The target is a chromosome segregation ATPase from Actinopolymorpha, possibly a single domain of it: MKAATPTGKAAVCARALAVQNSVGVLTAQDYTKVRNSQQNIAQVQKNLQSLQAVAPPEWKEQIAALSRAVSQLGKAIENLQGQATTAKAWQALGSAAEGVGKSTDNLRQSLSSTCPDLREGLAH

The starting design is a 63-residue minibinder: MSEALRRRMERRLEATAEELDRNGPIRYSDAAVFGIALRYMKKHEGVSEEDKQEFVRDWLARQ

Here is the predicted structure of the unmutated complex.
């Protein structure tokens, strides 16, 4: 009982904060630096897997949705390398980045009552 | 491009920036803002995609 209680809520909230911070790094970084983008994508996915392992069932779909949004951003970054002069490649990047931002905020809002210490916006 | 069209494009970019600032905790790089703004401007007929990209780039440089 006591180990599940402290580690359950505290683990969820700590791992949710790690997701939020790593997403902030990912969306703010220069996407023309492909190696850095791949590393930041991997870090977000690792943090999402860690959160998924401890999250109650009612949040698992939102975590999965964010993971898919992050994967779409990774694909858009890779496509930009081959099509940087096309408007469609830039529009796909913008759409994917916005999707990551919205999915992250949706997850934060769902967790706000459980994790009142989650940072709003710019990770302070 | 005409002055009226230029002003409509500027208003769209300003609205995009305000929406992003209000709607979440996430900061977006200039590249992401460029892509989002370009997506919202795709329906401005009579302006080439290259001119839209240049207009948005110049607008970002002024921010």
């Amino acid at each position: 009982m006591k180990a599940a209680t402290p580690t359950g809520k505290a683990a969820v909230c700590a791992r949710a904060l790690a997701v939020q911070n790593s997403v902030g790094v990912l969306t703010a970084q220069d996407y023309t630096k492909v190696r850095n983008s791949q590393q930041n994508i991997a870090q977000v996915q690792k943090n999402l897997q860690s959160l998924q392992a401890v999250a109650p069932p009612e949040w698992k779909e939102q975590i999965a949705a964010l993971s898919r949004a992050v994967s779409q951003l990774g694909k858009a970054i890779e496509n930009l390398q081959g099509q940087a002069t096309t408007a469609k490649a830039w529009q796909a990047l913008g759409s994917a980045a916005e999707g990551v931002g919205k999915s992250t905020d949706n997850l934060r809002q769902s967790l706000s009552s459980t994790c009142p210490d989650l940072r709003e916006g710019l990770a302070h | 491009m005409s002055e009226a069209l230029r002003r409509r494009m500027e208003r769209r970019l300003e609205a995009t920036a305000e929406e992003l600032d209000r709607n979440g905790p996430i900061r977006y790089s200039d590249a992401a803002v460029f892509g989002i703004a370009l997506r919202y401007m795709k329906k401005h007929e009579g302006v080439s995609e290259e001119d839209k990209q240049e207009f948005v780039r110049d607008w970002l440089a002024r921010q």

The site has two main parts. One is a helical stretch of the target from A87 to D105, with the aromatic W90, the acidic E98 and two glycines, G94 and G101, and preceded by a loop that includes T85 and T86. The other runs from helical T27 and A28 into a loop at Q29 to T32. All structures and binding effects here are computed, not measured. The starting design, which the model cannot place reliably on the target, is the initial running best.

The model suggests that E49W/Q53L leaves affinity for the target about where it was. Both swaps put hydrophobic side chains on the binder's third helix. W49 hydrogen-bonds to the backbone of target T85 and lies against T85, T86, A87 and W90, while L53 only grazes T85 and W90. These contacts bring no clear gain, and the pair is not kept.

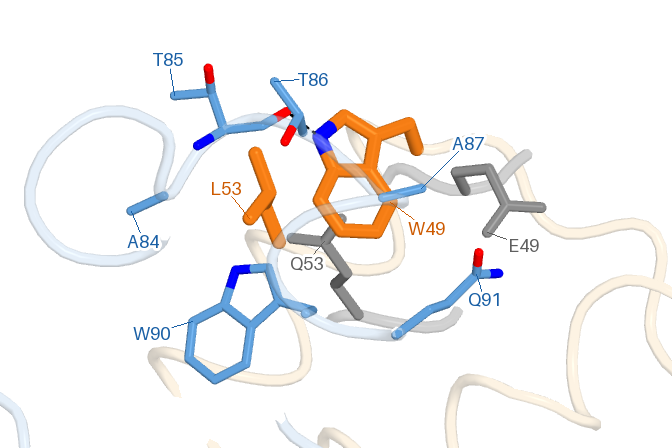
E49W/Q53L near target T85, T86, A87 and W90, with old side chains in gray, new ones in orange and target residues in blue. In every panel, a dashed line is a polar contact in that particular model; some don't hold up in repeat predictions, and the text doesn't count them.

On the matter of I26T, predicted binding suffers. The swap, in the loop between the binder's first two helices, keeps a branched side chain but makes it smaller and polar. Neither version docks convincingly, so contacts cannot explain the drop.

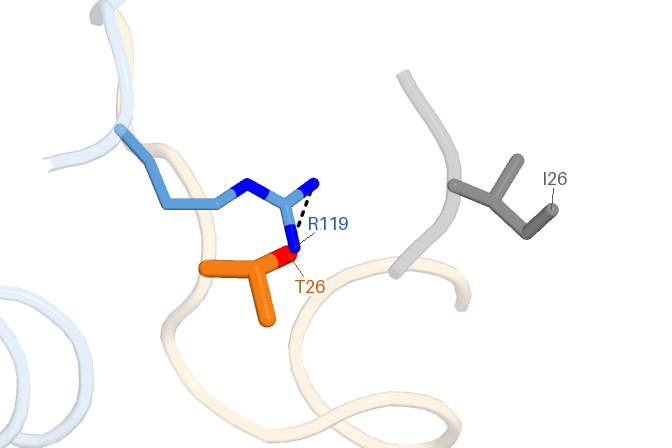
I26T, with the old binder laid onto the new pose, near target R119.

Y28E/S29V is a predicted regression from the running best. In the same loop, an aromatic ring gives way to an acid and a small hydroxyl to a branched hydrocarbon. The binder's position stays uncertain, and the two effects cannot be separated.

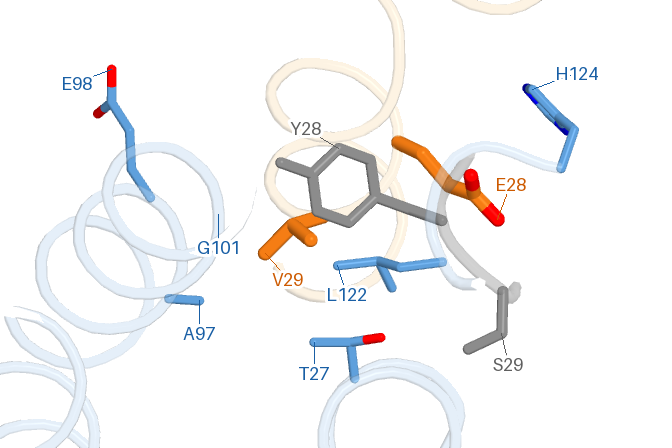
Y28E/S29V, with the old binder laid onto the new pose, near target T27, A97, E98 and G101.

It would seem from the model that R27E/F34A leaves affinity lower. This variant reverses a loop charge and strips a ring from the second helix, with no dependable interface to show which matters.

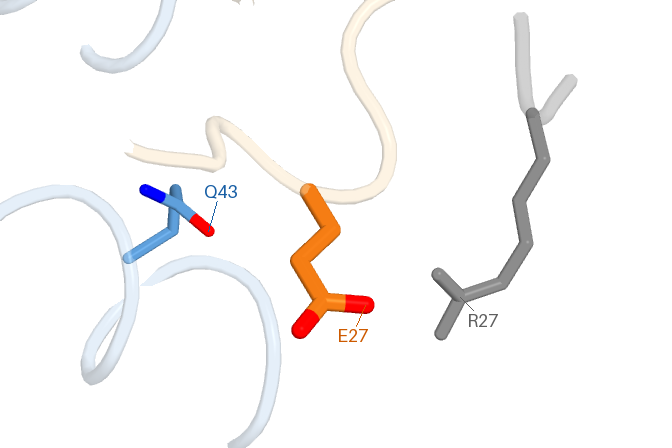
R27E, with the old binder laid onto the new pose, near target Q43.

If you make Y28K in this binder, predicted binding goes down. The swap comes alone, so a flexible, positive chain appears to be a poor substitute for the tyrosine, although the docking is too uncertain to say why.

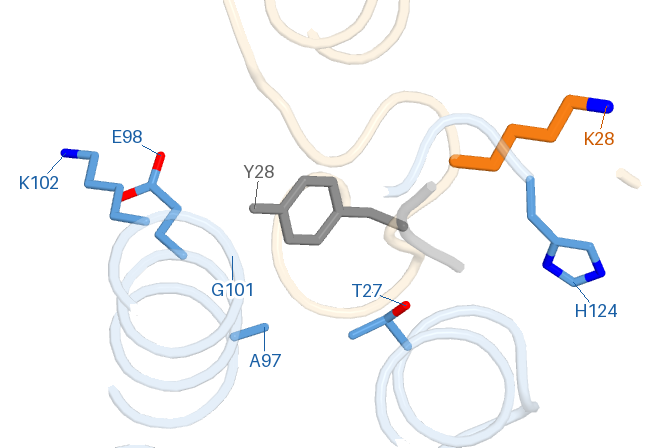
Y28K near target T27, A97, E98, G101 and K102.

With I26L/Y28D, the modelled complex seems more loosely bound. Leucine moves the branch point at position 26, and aspartate puts a short acid in place of the ring at 28. No trustworthy contacts emerge.

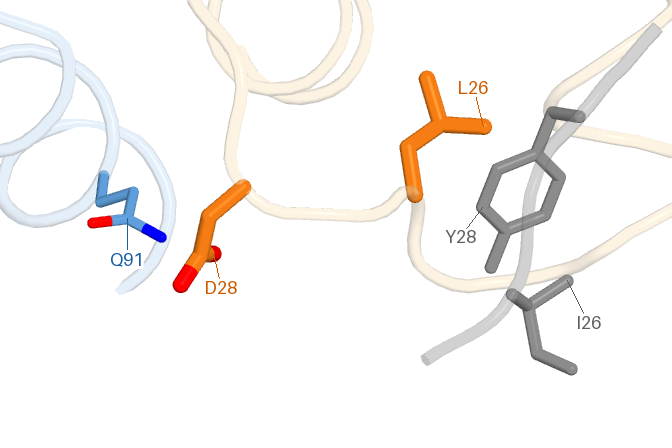
I26L/Y28D, with the old binder laid onto the new pose, near target Q91.

The model suggests that I26M/Y40N leaves affinity lower than before. The loop gains a longer, unbranched side chain, and the second helix trades a ring for a small amide that is less at home in helices. Either could contribute, and the binder remains unplaced.

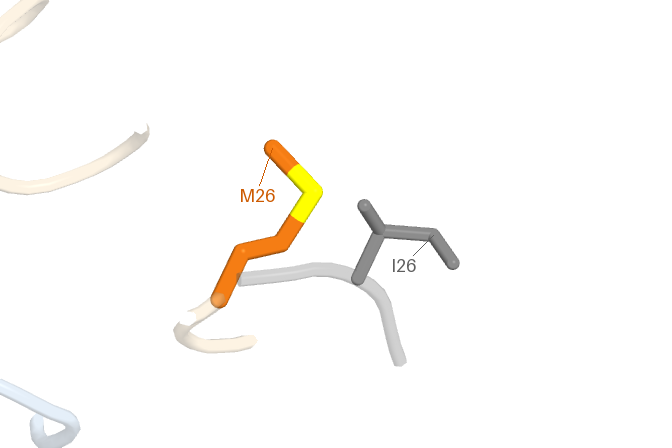
I26M, with the old binder laid onto the new pose and no target residue close enough to draw.

As for Y28F/L38M, predicted binding suffers. Both swaps are conservative: position 28 loses only its hydroxyl, and position 38, in the second helix, stays hydrophobic. With two swaps and no settled pose, the loss cannot be pinned on the hydroxyl.

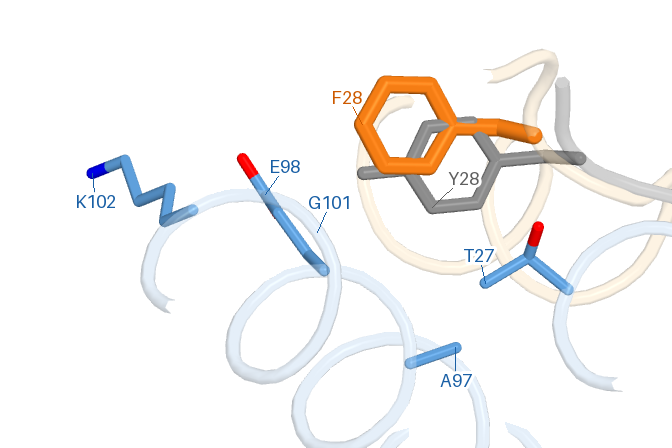
Y28F near target T27, A97, E98, G101 and K102.

Y28L is computed to be a step back from the running best. There are no reliable contacts to compare, but the result suggests that hydrophobic character alone does not replace this tyrosine.

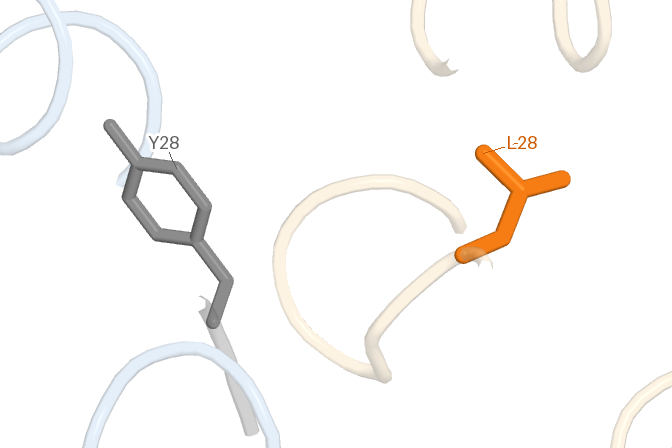
Y28L, with the old binder laid onto the new pose and no target residue close enough to draw.

It would seem that P25N/Y28S leaves predicted affinity lower. Removing both the proline and the aromatic ring probably makes the loop floppier, though the model offers no firm placement to test that idea. The starting design remains the running best.

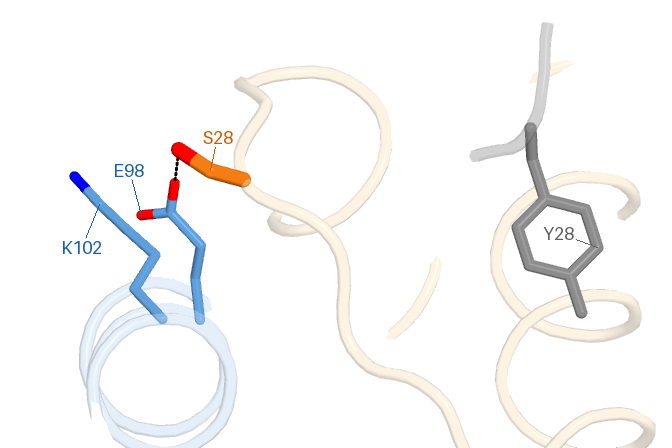
Y28S, with the old binder laid onto the new pose, near target E98 and K102.

If you make A31E/F34L in this binder, predicted binding goes up sharply. A well-defined complex now appears, in which E31 and L34, a turn apart on the second helix, both rest against target W90. Leucine may fit beside the indole ring better than the bulkier phenylalanine while keeping hydrophobic surface that alanine lacks. Glutamate can lend its methylenes to the same ring, although its charge sits near target D30, a potential repulsion. Neither swap is tested alone, so the credit belongs to the pair, which is carried forward as the running best.

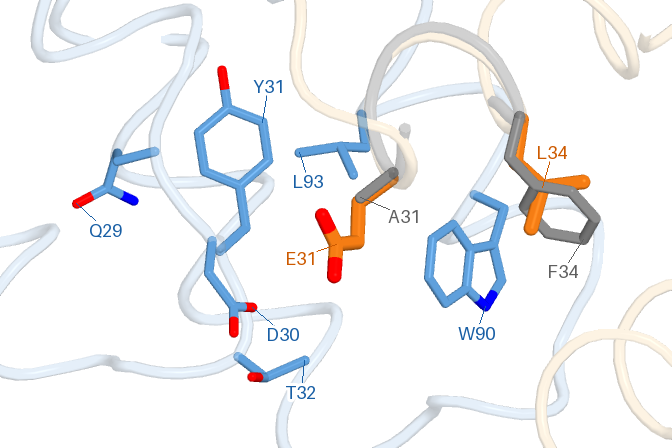
A31E/F34L near target D30, Y31, W90 and L93.

With S29L, the modelled complex seems far more loosely bound. In the running best, binder S29 forms a main-chain hydrogen bond with target T27, sits against A28 and hydrogen-bonds to the backbone of Q29. With leucine, the defined pose disappears. The likely reading is that the loop comes too close to the target here for a bulky side chain, and the lost hydroxyl may add to the cost. The serine stays.

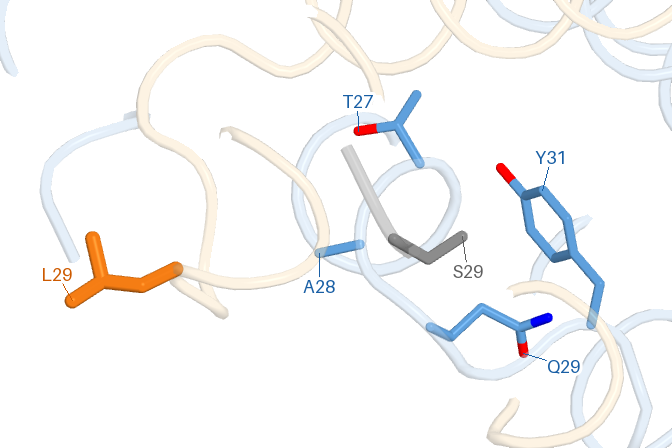
S29L, with the variant laid onto the earlier design's pose, near target T27, A28, Q29 and Y31.

The model suggests that I26V leaves affinity higher than before. Binder I26 touches target T27, G101 and T104, and the shorter valine keeps T27 and G101 while giving up T104. Its neighbors adjust: binder P25 leaves target L122 for G101 and D105, and binder Y28 gains contact with target E98. Trimming one carbon plausibly lets the loop settle closer to the helix, where glycine leaves the surface open. A small nonpolar residue would also fit the earlier losses with polar threonine and the larger leucine and methionine, though those come from an undocked background, the latter two with other swaps. I26V joins A31E/F34L in the running best.

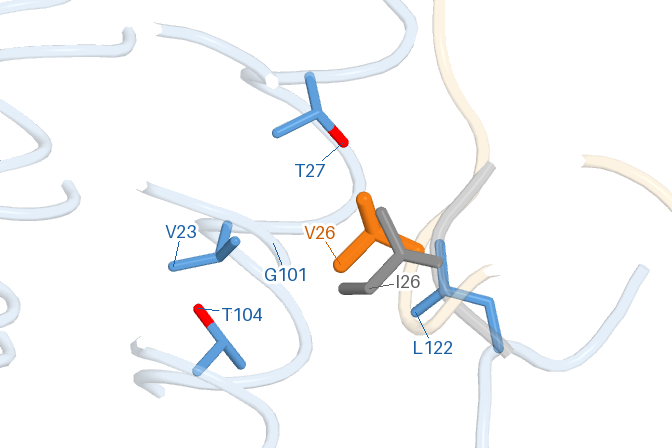
I26V near target V23, T27, G101, T104 and L122.

On the matter of D21L/R39D, predicted binding suffers badly, and the model can no longer place the binder. D21, on the binder's first helix, only brushes target H124. R39, on its second, lies along target Q91 and S95 and forms a salt bridge with E98. Aspartate would shorten that reach and face E98 with a like charge, which makes R39D the likelier cause, though it is not isolated.

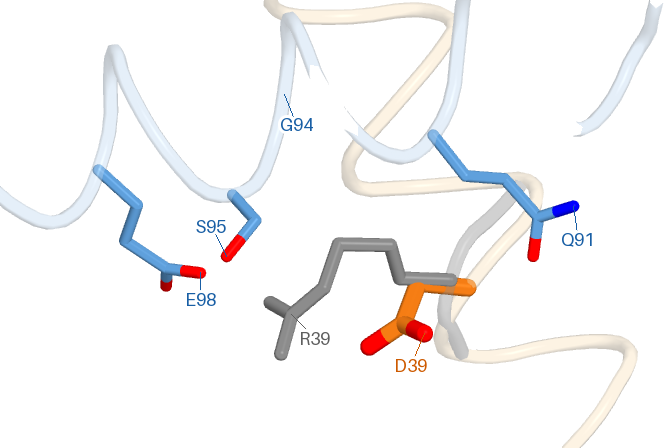
R39D, with the variant laid onto the earlier design's pose, near target Q91, G94, S95 and E98.

Y28R/L38F is a large predicted regression from the running best, again with no stable placement. Before the swaps, binder Y28 lies over target A97 and E98, and binder L38 against target Q91. Arginine could in principle pair with E98, but it gives up the ring, and phenylalanine may crowd Q91. Either swap could be responsible.

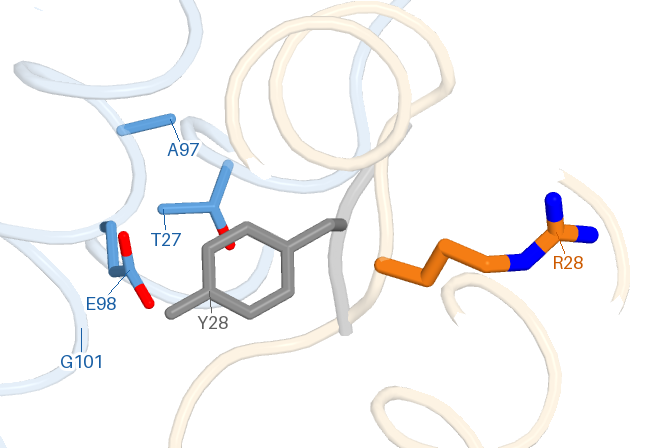
Y28R, with the variant laid onto the earlier design's pose, near target T27, A97, E98 and G101.

It would seem that S29L/L38E leaves predicted affinity far lower. The serine's contacts with target T27 and A28 and the leucine's with Q91 vanish along with the pose. S29L already causes a large drop by itself in the earlier variant, so this one says little about glutamate at 38. Neither swap is kept.

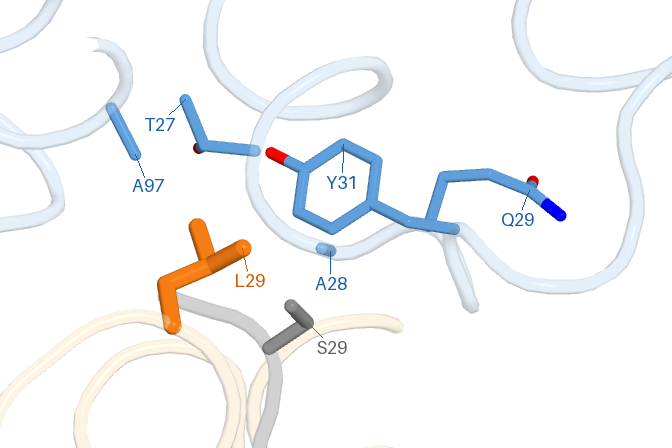
S29L near target T27, A28, Q29, Y31 and A97.

The best design overall is I26V/A31E/F34L, predicted to bind far better than the start and with a confidently modelled interface: MSEALRRRMERRLEATAEELDRNGPVRYSDEAVLGIALRYMKKHEGVSEEDKQEFVRDWLARQ

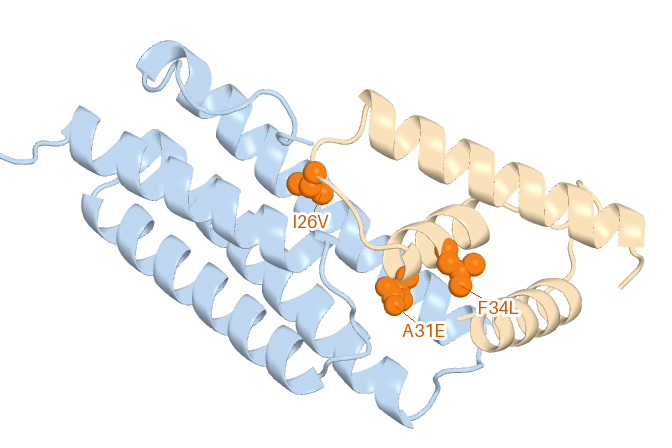
The whole final complex, with the target in pale blue, the binder in pale orange and side chains that differ from the start as orange spheres.

The predictions favor a binder that surrounds target W90 with largely hydrophobic packing. Binder E31 and L34 do this from the second helix, and V56, W59 and L60 from the third. E31 and L34 are supported only as a pair, and the acid's closeness to target D30 remains an open question. Nearby, binder K52 hydrogen-bonds to target Q91, and binder Q53 to the backbone of target T85 and A87, though these roles are read from the structure alone.

They also favor a compact binder loop at 25 to 29: proline and a small nonpolar valine against target G101, tyrosine over A97 and E98, and R27 and a small serine making backbone hydrogen bonds to target T27. Target E98 is met by the positive charge of binder R39 and a hydrogen bond from Y40, with I36 covering G94 and L38 against Q91.

The clearest thing to avoid is bulk at binder position 29. Every variant that replaces Y28 or L38 is also predicted to bind worse, as is the one with an acid at 39, although most of these carry a second swap, and many start from a binder with no settled pose.